Reshaping a nanobody against a phage protein

The nanobody covers a helical face of its target, a phage protein. Tyrosine, leucine and isoleucine side chains give this surface a nonpolar patch, with acidic and basic residues around it.

Target sequence: MEAYKERFIKEYTELSERITKLDNMIKKYEEGTLDFTPDCPLDLLIRQSYYMELYRKVLEKRASYEHINIKGV

Starting nanobody sequence: EVQLVESGGGLVQPGGSLRLSCAASGFSFDLYYMSWVRQAPGKGLEWIGRIKLSGDTNYNPSLKSLVTISRDNSKNTLYLQMNSLRAEDTATYYCARNFYPLPDVFDIWGQGTTVTVSS

The predicted pose of the binder on its target:
Amino acid sequence: MEAYKERFIKEYTELSERITKLDNMIKKYEEGTLDFTPDCPLDLLIRQSYYMELYRKVLEKRASYEHINIKGV
Amino acid sequence: EVQLVESGGGLVQPGGSLRLSCAASGFSFDLYYMSWVRQAPGKGLEWIGRIKLSGDTNYNPSLKSLVTISRDNSKNTLYLQMNSLRAEDTATYYCARNFYPLPDVFDIWGQGTTVTVSS
């Protein structure tokens, strides 16, 4: 029981870190400061970030129902 | 029915500040990216920026230093703070909902609110 909550918190934290990294790349791309040209179109990267944010919203709702504290992370 | 209603436009002096609001209804506001877009008289649409589900923002680089977008999901409200306004910022300002799953497409628009920067 406690171990699954630790894995849940780790998943949420790692997802949040990946969202931040992708968003930083998108921001640099839109600003014209990215030092390479991605193979993917910009709109596909924005869409990927959106799906990751929706997934995080689901994890937040689950945490409320399952009494998992994610606010400290 | 899905609605976006902007408010807070008006006449402001150069160098002034203004805060626009957009009241959303009829959809799950917290599940959508939202954008501000403006149109100066006789000009095309100019994207100002978007705000994501977390509250993080992406801005048009030419406007980045002049604007701040925020949201309050508990009030279903989107905001645009503008500072150091100039005559060139005179425009109709629209809030728009980014279309899921194509967030660079806007499927719902407000009526717009007009900002006039003039002495």

All structures and effects on binding described here are computed, and none has been tested by experiment. Residues are numbered sequentially along each chain, not by an antibody scheme. Each mutant is built from and compared with the working design, the best one so far.

Mutant 1. The CDR2 mutation p.Arg50Ala is predicted to diminish binding. The binder's Arg50 forms a salt bridge with target Glu30 and rests against target Ile46. Alanine has neither the charge nor the reach for this, which may explain why the mutant cannot be placed reliably on the target.

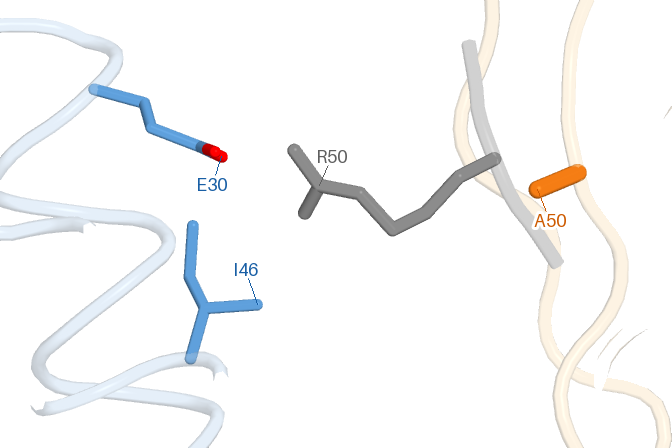
The p.Arg50Ala site, with the old side chain in gray, the new one in orange, and target Glu30 and Ile46 in blue. These views use one predicted model apiece and draw its polar contacts as dashes; some don't hold up in repeat predictions, and the text doesn't count them.

Mutant 2. With p.Pro103Ala in CDR3, the modelled interface improves, and this becomes the working design. Proline lies against target Ile46 and Tyr50, whereas alanine keeps only the Ile46 contact. The contacts do not explain the gain, though removing the proline ring may let the loop relax.

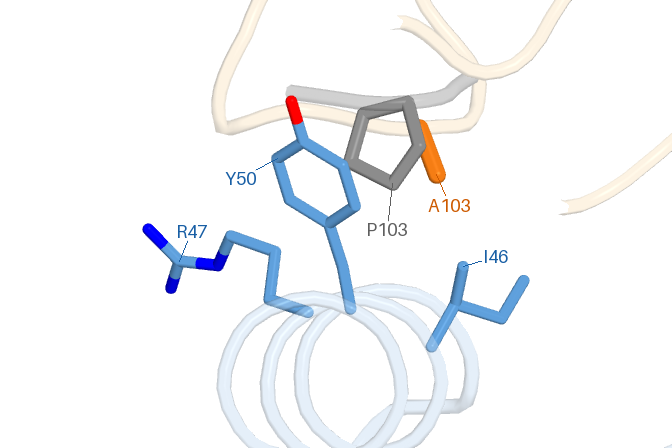
The p.Pro103Ala site beside target Ile46, Arg47 and Tyr50.

Mutant 3. Together, p.Lys52Arg and p.Asp104Asn are predicted to boost binding greatly, and both are kept. Arginine preserves lysine's salt bridges to target Asp23 and Glu53 and adds packing against Asp23, while a hydrogen bond to target Ser49 drops out. Binder residue 104 only grazes target Asp43, but asparagine removes a potentially repulsive charge. The binder's Tyr33 also gains contact with target Ile46. Either mutation could account for the benefit.

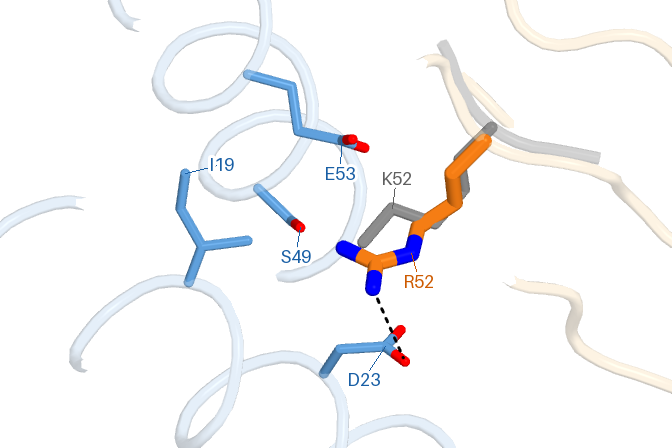
The p.Lys52Arg site with target Ile19, Asp23, Ser49 and Glu53.

Mutant 4. Predicted binding is essentially unchanged by p.Asp56Ser, so the working design keeps its aspartate. That CDR2 residue has no consistent partner at this stage, and serine merely brushes target Asp23. A new contact between binder Ala103 and target Asp43 brings no evident advantage.

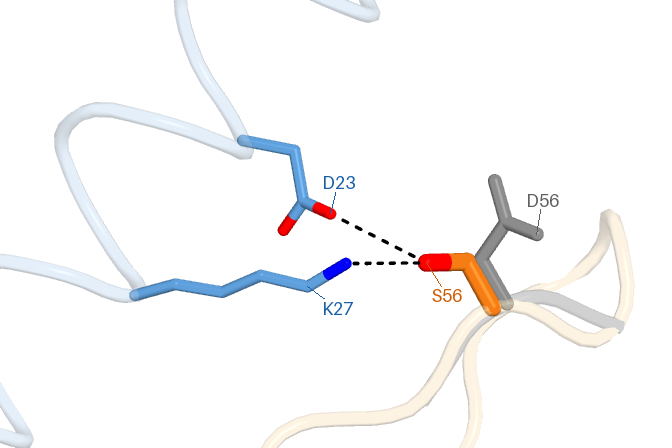
The p.Asp56Ser site near target Asp23 and Lys27.

Mutant 5. The mutation p.Arg50Lys is predicted to destabilize the complex severely. Where arginine engages target Glu30 and Ile46, lysine yields no dependable bound arrangement. Positive charge alone seems insufficient, and arginine's longer reach and flat guanidinium group may be what this site needs.

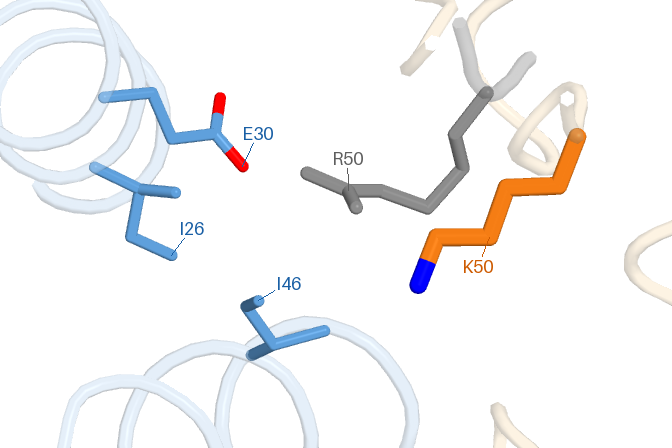
The p.Arg50Lys site with target Ile26, Glu30 and Ile46.

Mutant 6. When p.Arg52Tyr is paired with p.Pro101Gln, the modelled interface deteriorates sharply, and the binder's placement becomes uncertain. Tyrosine cannot replace arginine's salt bridges to target Asp23 and Glu53. This is a plausible cause, since binder Pro101 only skims target Arg47 and Tyr51, but a change in loop shape could contribute too.

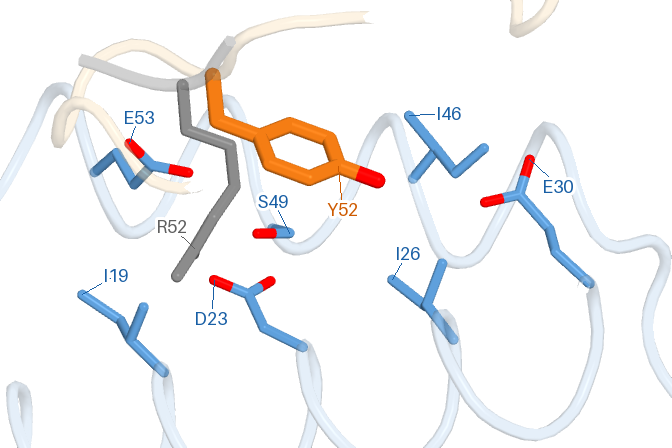
The p.Arg52Tyr site among target residues including Asp23, Ser49 and Glu53.

Mutant 7. In CDR1, p.Tyr32Gly is predicted to diminish binding greatly. Both residues make only marginal contact with target Tyr50, and binder Ala103 even gains a backbone hydrogen bond to target Asp43, so the contacts leave the loss unexplained. The tyrosine may support the binder's own loop structure.

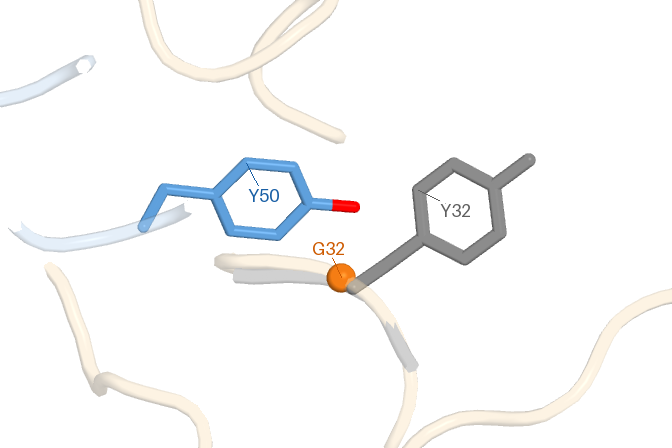
The p.Tyr32Gly site next to target Tyr50.

Mutant 8. The CDR3 pair p.Tyr100Asp and p.Pro101Gly is predicted to stabilize the complex and is carried forward. Tyrosine's packing against target Tyr50 and Leu54 gives way to an aspartate that forms a salt bridge with target Arg47, and both packs against and hydrogen-bonds to target Tyr51. Glycine touches the target only lightly, but may give the loop freedom to position its neighbor. Elsewhere, binder Asn58 gains a hydrogen bond to target Glu30, while binder Ala103 loses its packing against target Ile46.

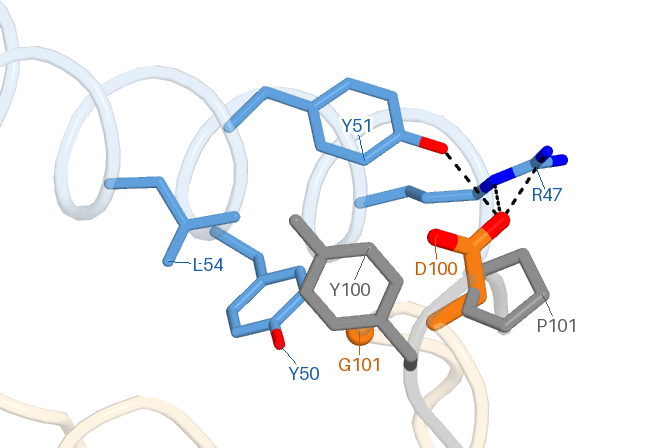
The p.Tyr100Asp and p.Pro101Gly sites with target Arg47, Tyr50, Tyr51 and Leu54.

Mutant 9. With p.Ala103Asp, the modelled interface deteriorates badly. Alanine sits lightly by target Ile46, whereas aspartate brings a negative charge close to target Glu30. Repulsion may unsettle the wider interface, since binder Tyr33 and Arg50 lose their packing against target Ile46, as does binder Arg52 against target Asp23.

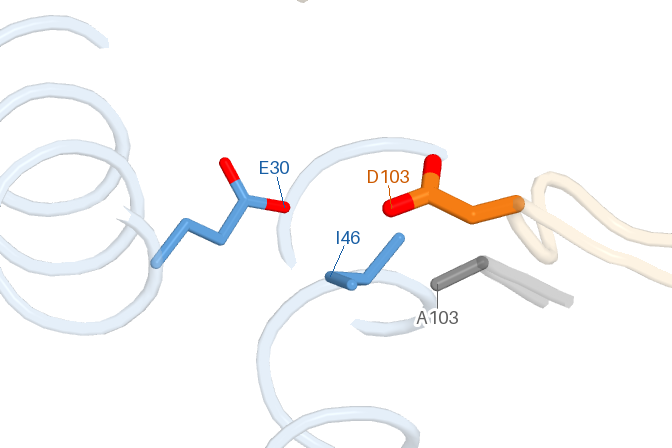
The p.Ala103Asp site with target Glu30 and Ile46.

Mutant 10. Combining p.Arg52Lys and p.Ser54Asp is predicted to destabilize the complex strongly. Lysine keeps the salt bridges to target Asp23 and Glu53 but lacks arginine's packing against them. Aspartate trades a backbone hydrogen bond to target Glu53 for a salt bridge with target Arg56, while sitting near Glu53's like charge. Binder Asn58 also loses contacts with target Asp23 and Lys27. Mutant 3 hints that giving up arginine is costly, although neither comparison isolates it.

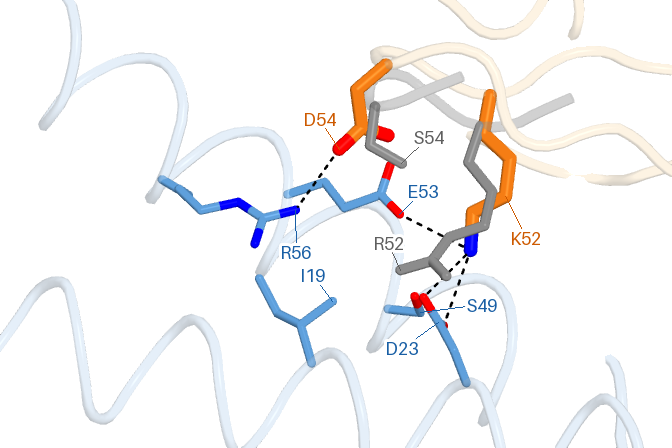
The p.Arg52Lys and p.Ser54Asp sites with target Asp23, Ser49, Glu53 and Arg56.

Mutant 11. The mutations p.Asp30Thr and p.Leu53Lys are predicted to diminish binding steeply, leaving no trustworthy model of the complex. Binder Asp30 scarcely reaches target Lys57, but binder Leu53 nestles among target Tyr50, Glu53, Leu54 and Lys57. A charged lysine probably suits this largely nonpolar contact poorly.

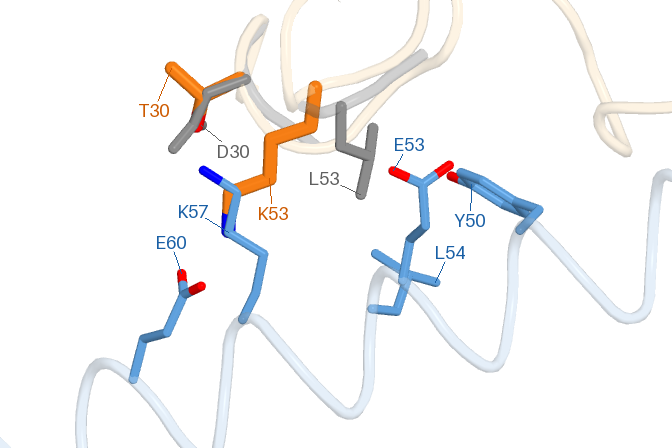
The p.Leu53Lys and p.Asp30Thr mutant laid onto the earlier design's pose, with target Tyr50, Glu53, Leu54, Lys57 and Glu60.

Mutant 12. With p.Ser54Asp and p.Leu102His, the modelled interface improves, and both join the working design. Histidine retains leucine's packing against target Asp43 and Arg47 and adds hydrogen bonds to both, as a polar ring beside charged groups can. Aspartate again pairs with target Arg56 near target Glu53, which gains a backbone hydrogen bond with binder Leu53. Because the same aspartate appears in mutant 10, it seems at least tolerable here, but its own contribution is unknown.

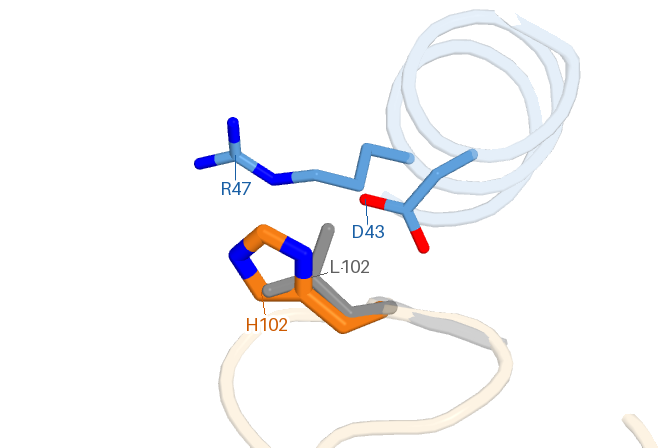
The p.Leu102His site with target Asp43 and Arg47.

Mutant 13. Introducing p.Leu53Ile and p.Gly101Arg is predicted to destabilize the complex greatly. Isoleucine loses leucine's contact with target Lys57 and its backbone hydrogen bond to target Glu53. The new arginine hardly meets target Arg47, and neighboring binder Asp100 loses its salt bridge to that residue and its hold on target Tyr51. Both loops appear disturbed, despite new framework contacts with target Glu30.

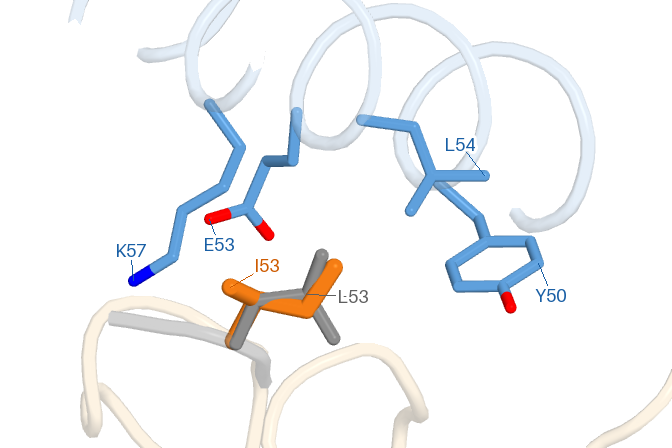
The p.Leu53Ile site with target Tyr50, Glu53, Leu54 and Lys57.

Mutant 14. Under p.Asp100Gly and p.Gly101Arg, the modelled interface deteriorates. Glycine gives up aspartate's bonds to target Arg47 and Tyr51, and binder His102 loses its hydrogen bonds to target Asp43 and Arg47. New contacts, including a backbone hydrogen bond between binder Arg101 and target Arg47, apparently fail to compensate.

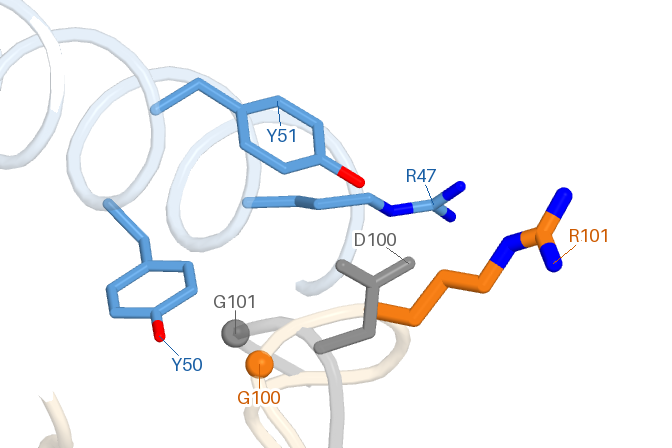
The p.Asp100Gly and p.Gly101Arg sites with target Arg47, Tyr50 and Tyr51.

Mutant 15. The pair p.Leu53Asn and p.Asp100Tyr is predicted to diminish binding severely, and no reliable bound position emerges. Asparagine offers less nonpolar surface to target Tyr50 and Leu54, and tyrosine cannot form the salt bridge to target Arg47. Earlier designs accommodate binder Tyr100, which casts more suspicion on the asparagine.

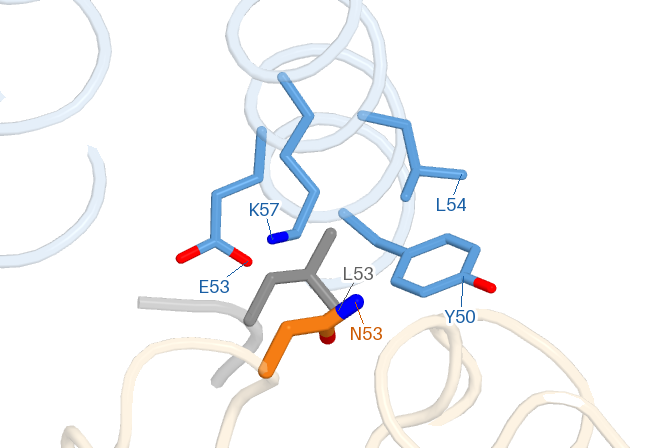
The p.Leu53Asn site with target Tyr50, Glu53, Leu54 and Lys57.

Mutant 16. Joining p.Leu53Ile with p.Asp100Gly is predicted to destabilize the complex. This time isoleucine keeps all of leucine's packing partners, though not the backbone hydrogen bond to target Glu53. Glycine again forfeits the interactions with target Arg47 and Tyr51, which may be the larger cost.

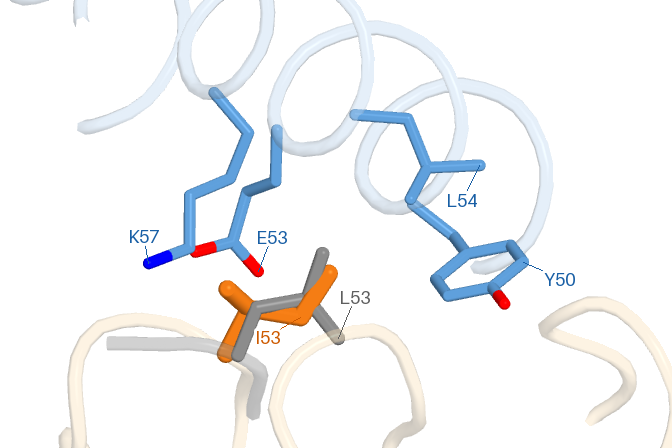
The p.Leu53Ile site facing target Tyr50, Glu53, Leu54 and Lys57.

Mutant 17. With p.Arg50Tyr and p.Leu53His, the modelled interface deteriorates drastically, and the new contacts cannot be assigned with confidence. Tyrosine removes the charge that pairs with target Glu30, while histidine puts a polar ring where leucine meets target Tyr50 and Leu54. Either could be responsible.

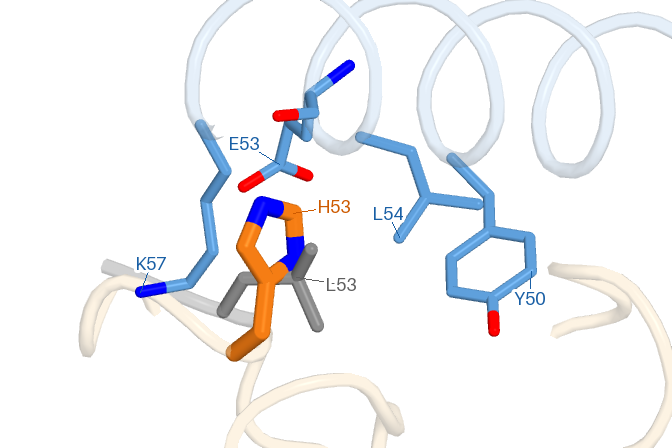
The p.Leu53His site, with the mutant laid onto the earlier design's pose beside target Tyr50, Glu53, Leu54 and Lys57.

Mutant 18. The combination of p.Arg50Phe and p.Leu53His is predicted to diminish binding greatly, again without a credible placement. Phenylalanine could in principle cover target Ile46, but offers no charge to target Glu30. As this mutant shares its histidine with the previous one, neither reveals the separate cost of an aromatic ring at binder position 50.

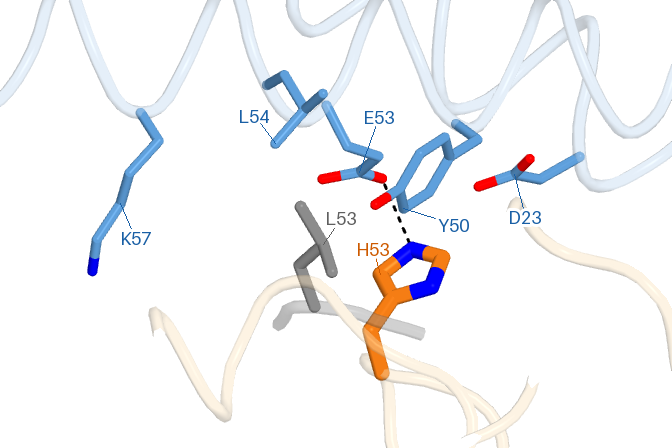
The p.Leu53His site with target Asp23, Tyr50, Glu53, Leu54 and Lys57.

Mutant 19. Together, p.Tyr33Arg and p.Arg52Trp are predicted to destabilize the complex. Binder Tyr33 lies against target Ile46, Tyr50 and Glu53 and hydrogen-bonds to the latter two. Its replacement forms a salt bridge with target Glu53 and hydrogen bonds to target Ser49 and the Ile46 backbone. Tryptophan, however, gives up the salt bridges to target Asp23 and Glu53, and binder Arg50 and Leu53 lose some packing. Relocating the positive charge seems not to repay these losses.

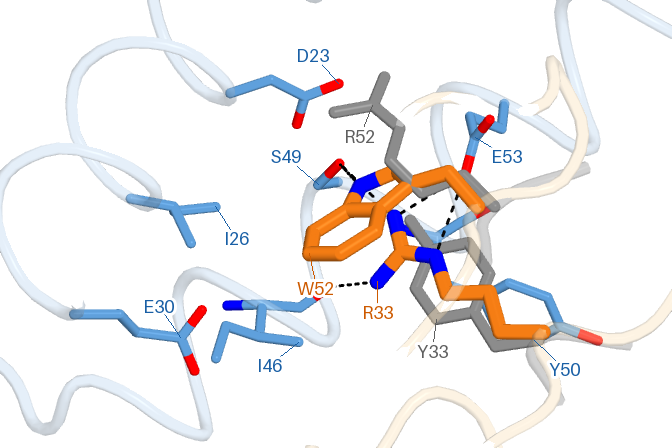
The p.Tyr33Arg and p.Arg52Trp sites among target residues including Asp23, Ile46, Ser49, Tyr50 and Glu53.

The best design overall is mutant 12, which carries p.Lys52Arg, p.Ser54Asp, p.Tyr100Asp, p.Pro101Gly, p.Leu102His, p.Pro103Ala and p.Asp104Asn. These mutations together are predicted to boost binding greatly over the starting nanobody, and the interface is modelled with confidence.

Final sequence: EVQLVESGGGLVQPGGSLRLSCAASGFSFDLYYMSWVRQAPGKGLEWIGRIRLDGDTNYNPSLKSLVTISRDNSKNTLYLQMNSLRAEDTATYYCARNFDGHANVFDIWGQGTTVTVSS

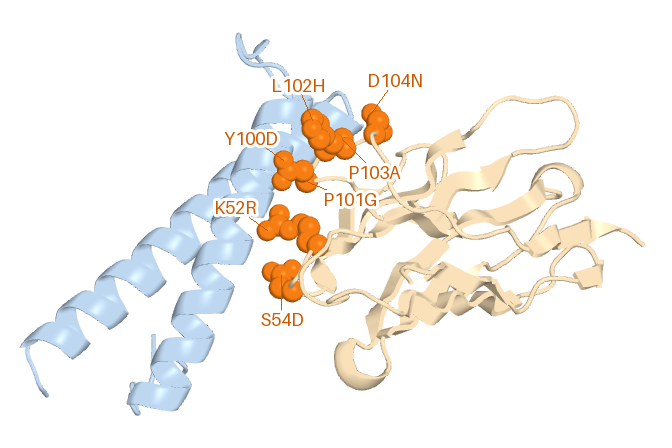
The whole final complex, with the target in pale blue, the binder in pale orange, and side chains that differ from the start as orange spheres.

For this target, the predictions favor nonpolar packing surrounded by matched charges. The binder's Tyr33 and Leu53 cover the patch around target Tyr50, while arginines at binder positions 50 and 52 meet target Glu30 and the Asp23 and Glu53 pair, respectively. In CDR3, the favored combination has Asp100 facing target Arg47 and Tyr51, His102 bridging target Asp43 and Arg47, small residues at 101 and 103, and a neutral one at 104.

On the binder, the predictions argue against replacing Arg50 even with lysine, reducing Tyr32 to glycine, or placing an acid at 103. Every mutant that replaces Arg52, Leu53 or Asp100, or puts arginine at 101, also fares worse in the models, although those lessons rest on paired mutations and are less certain.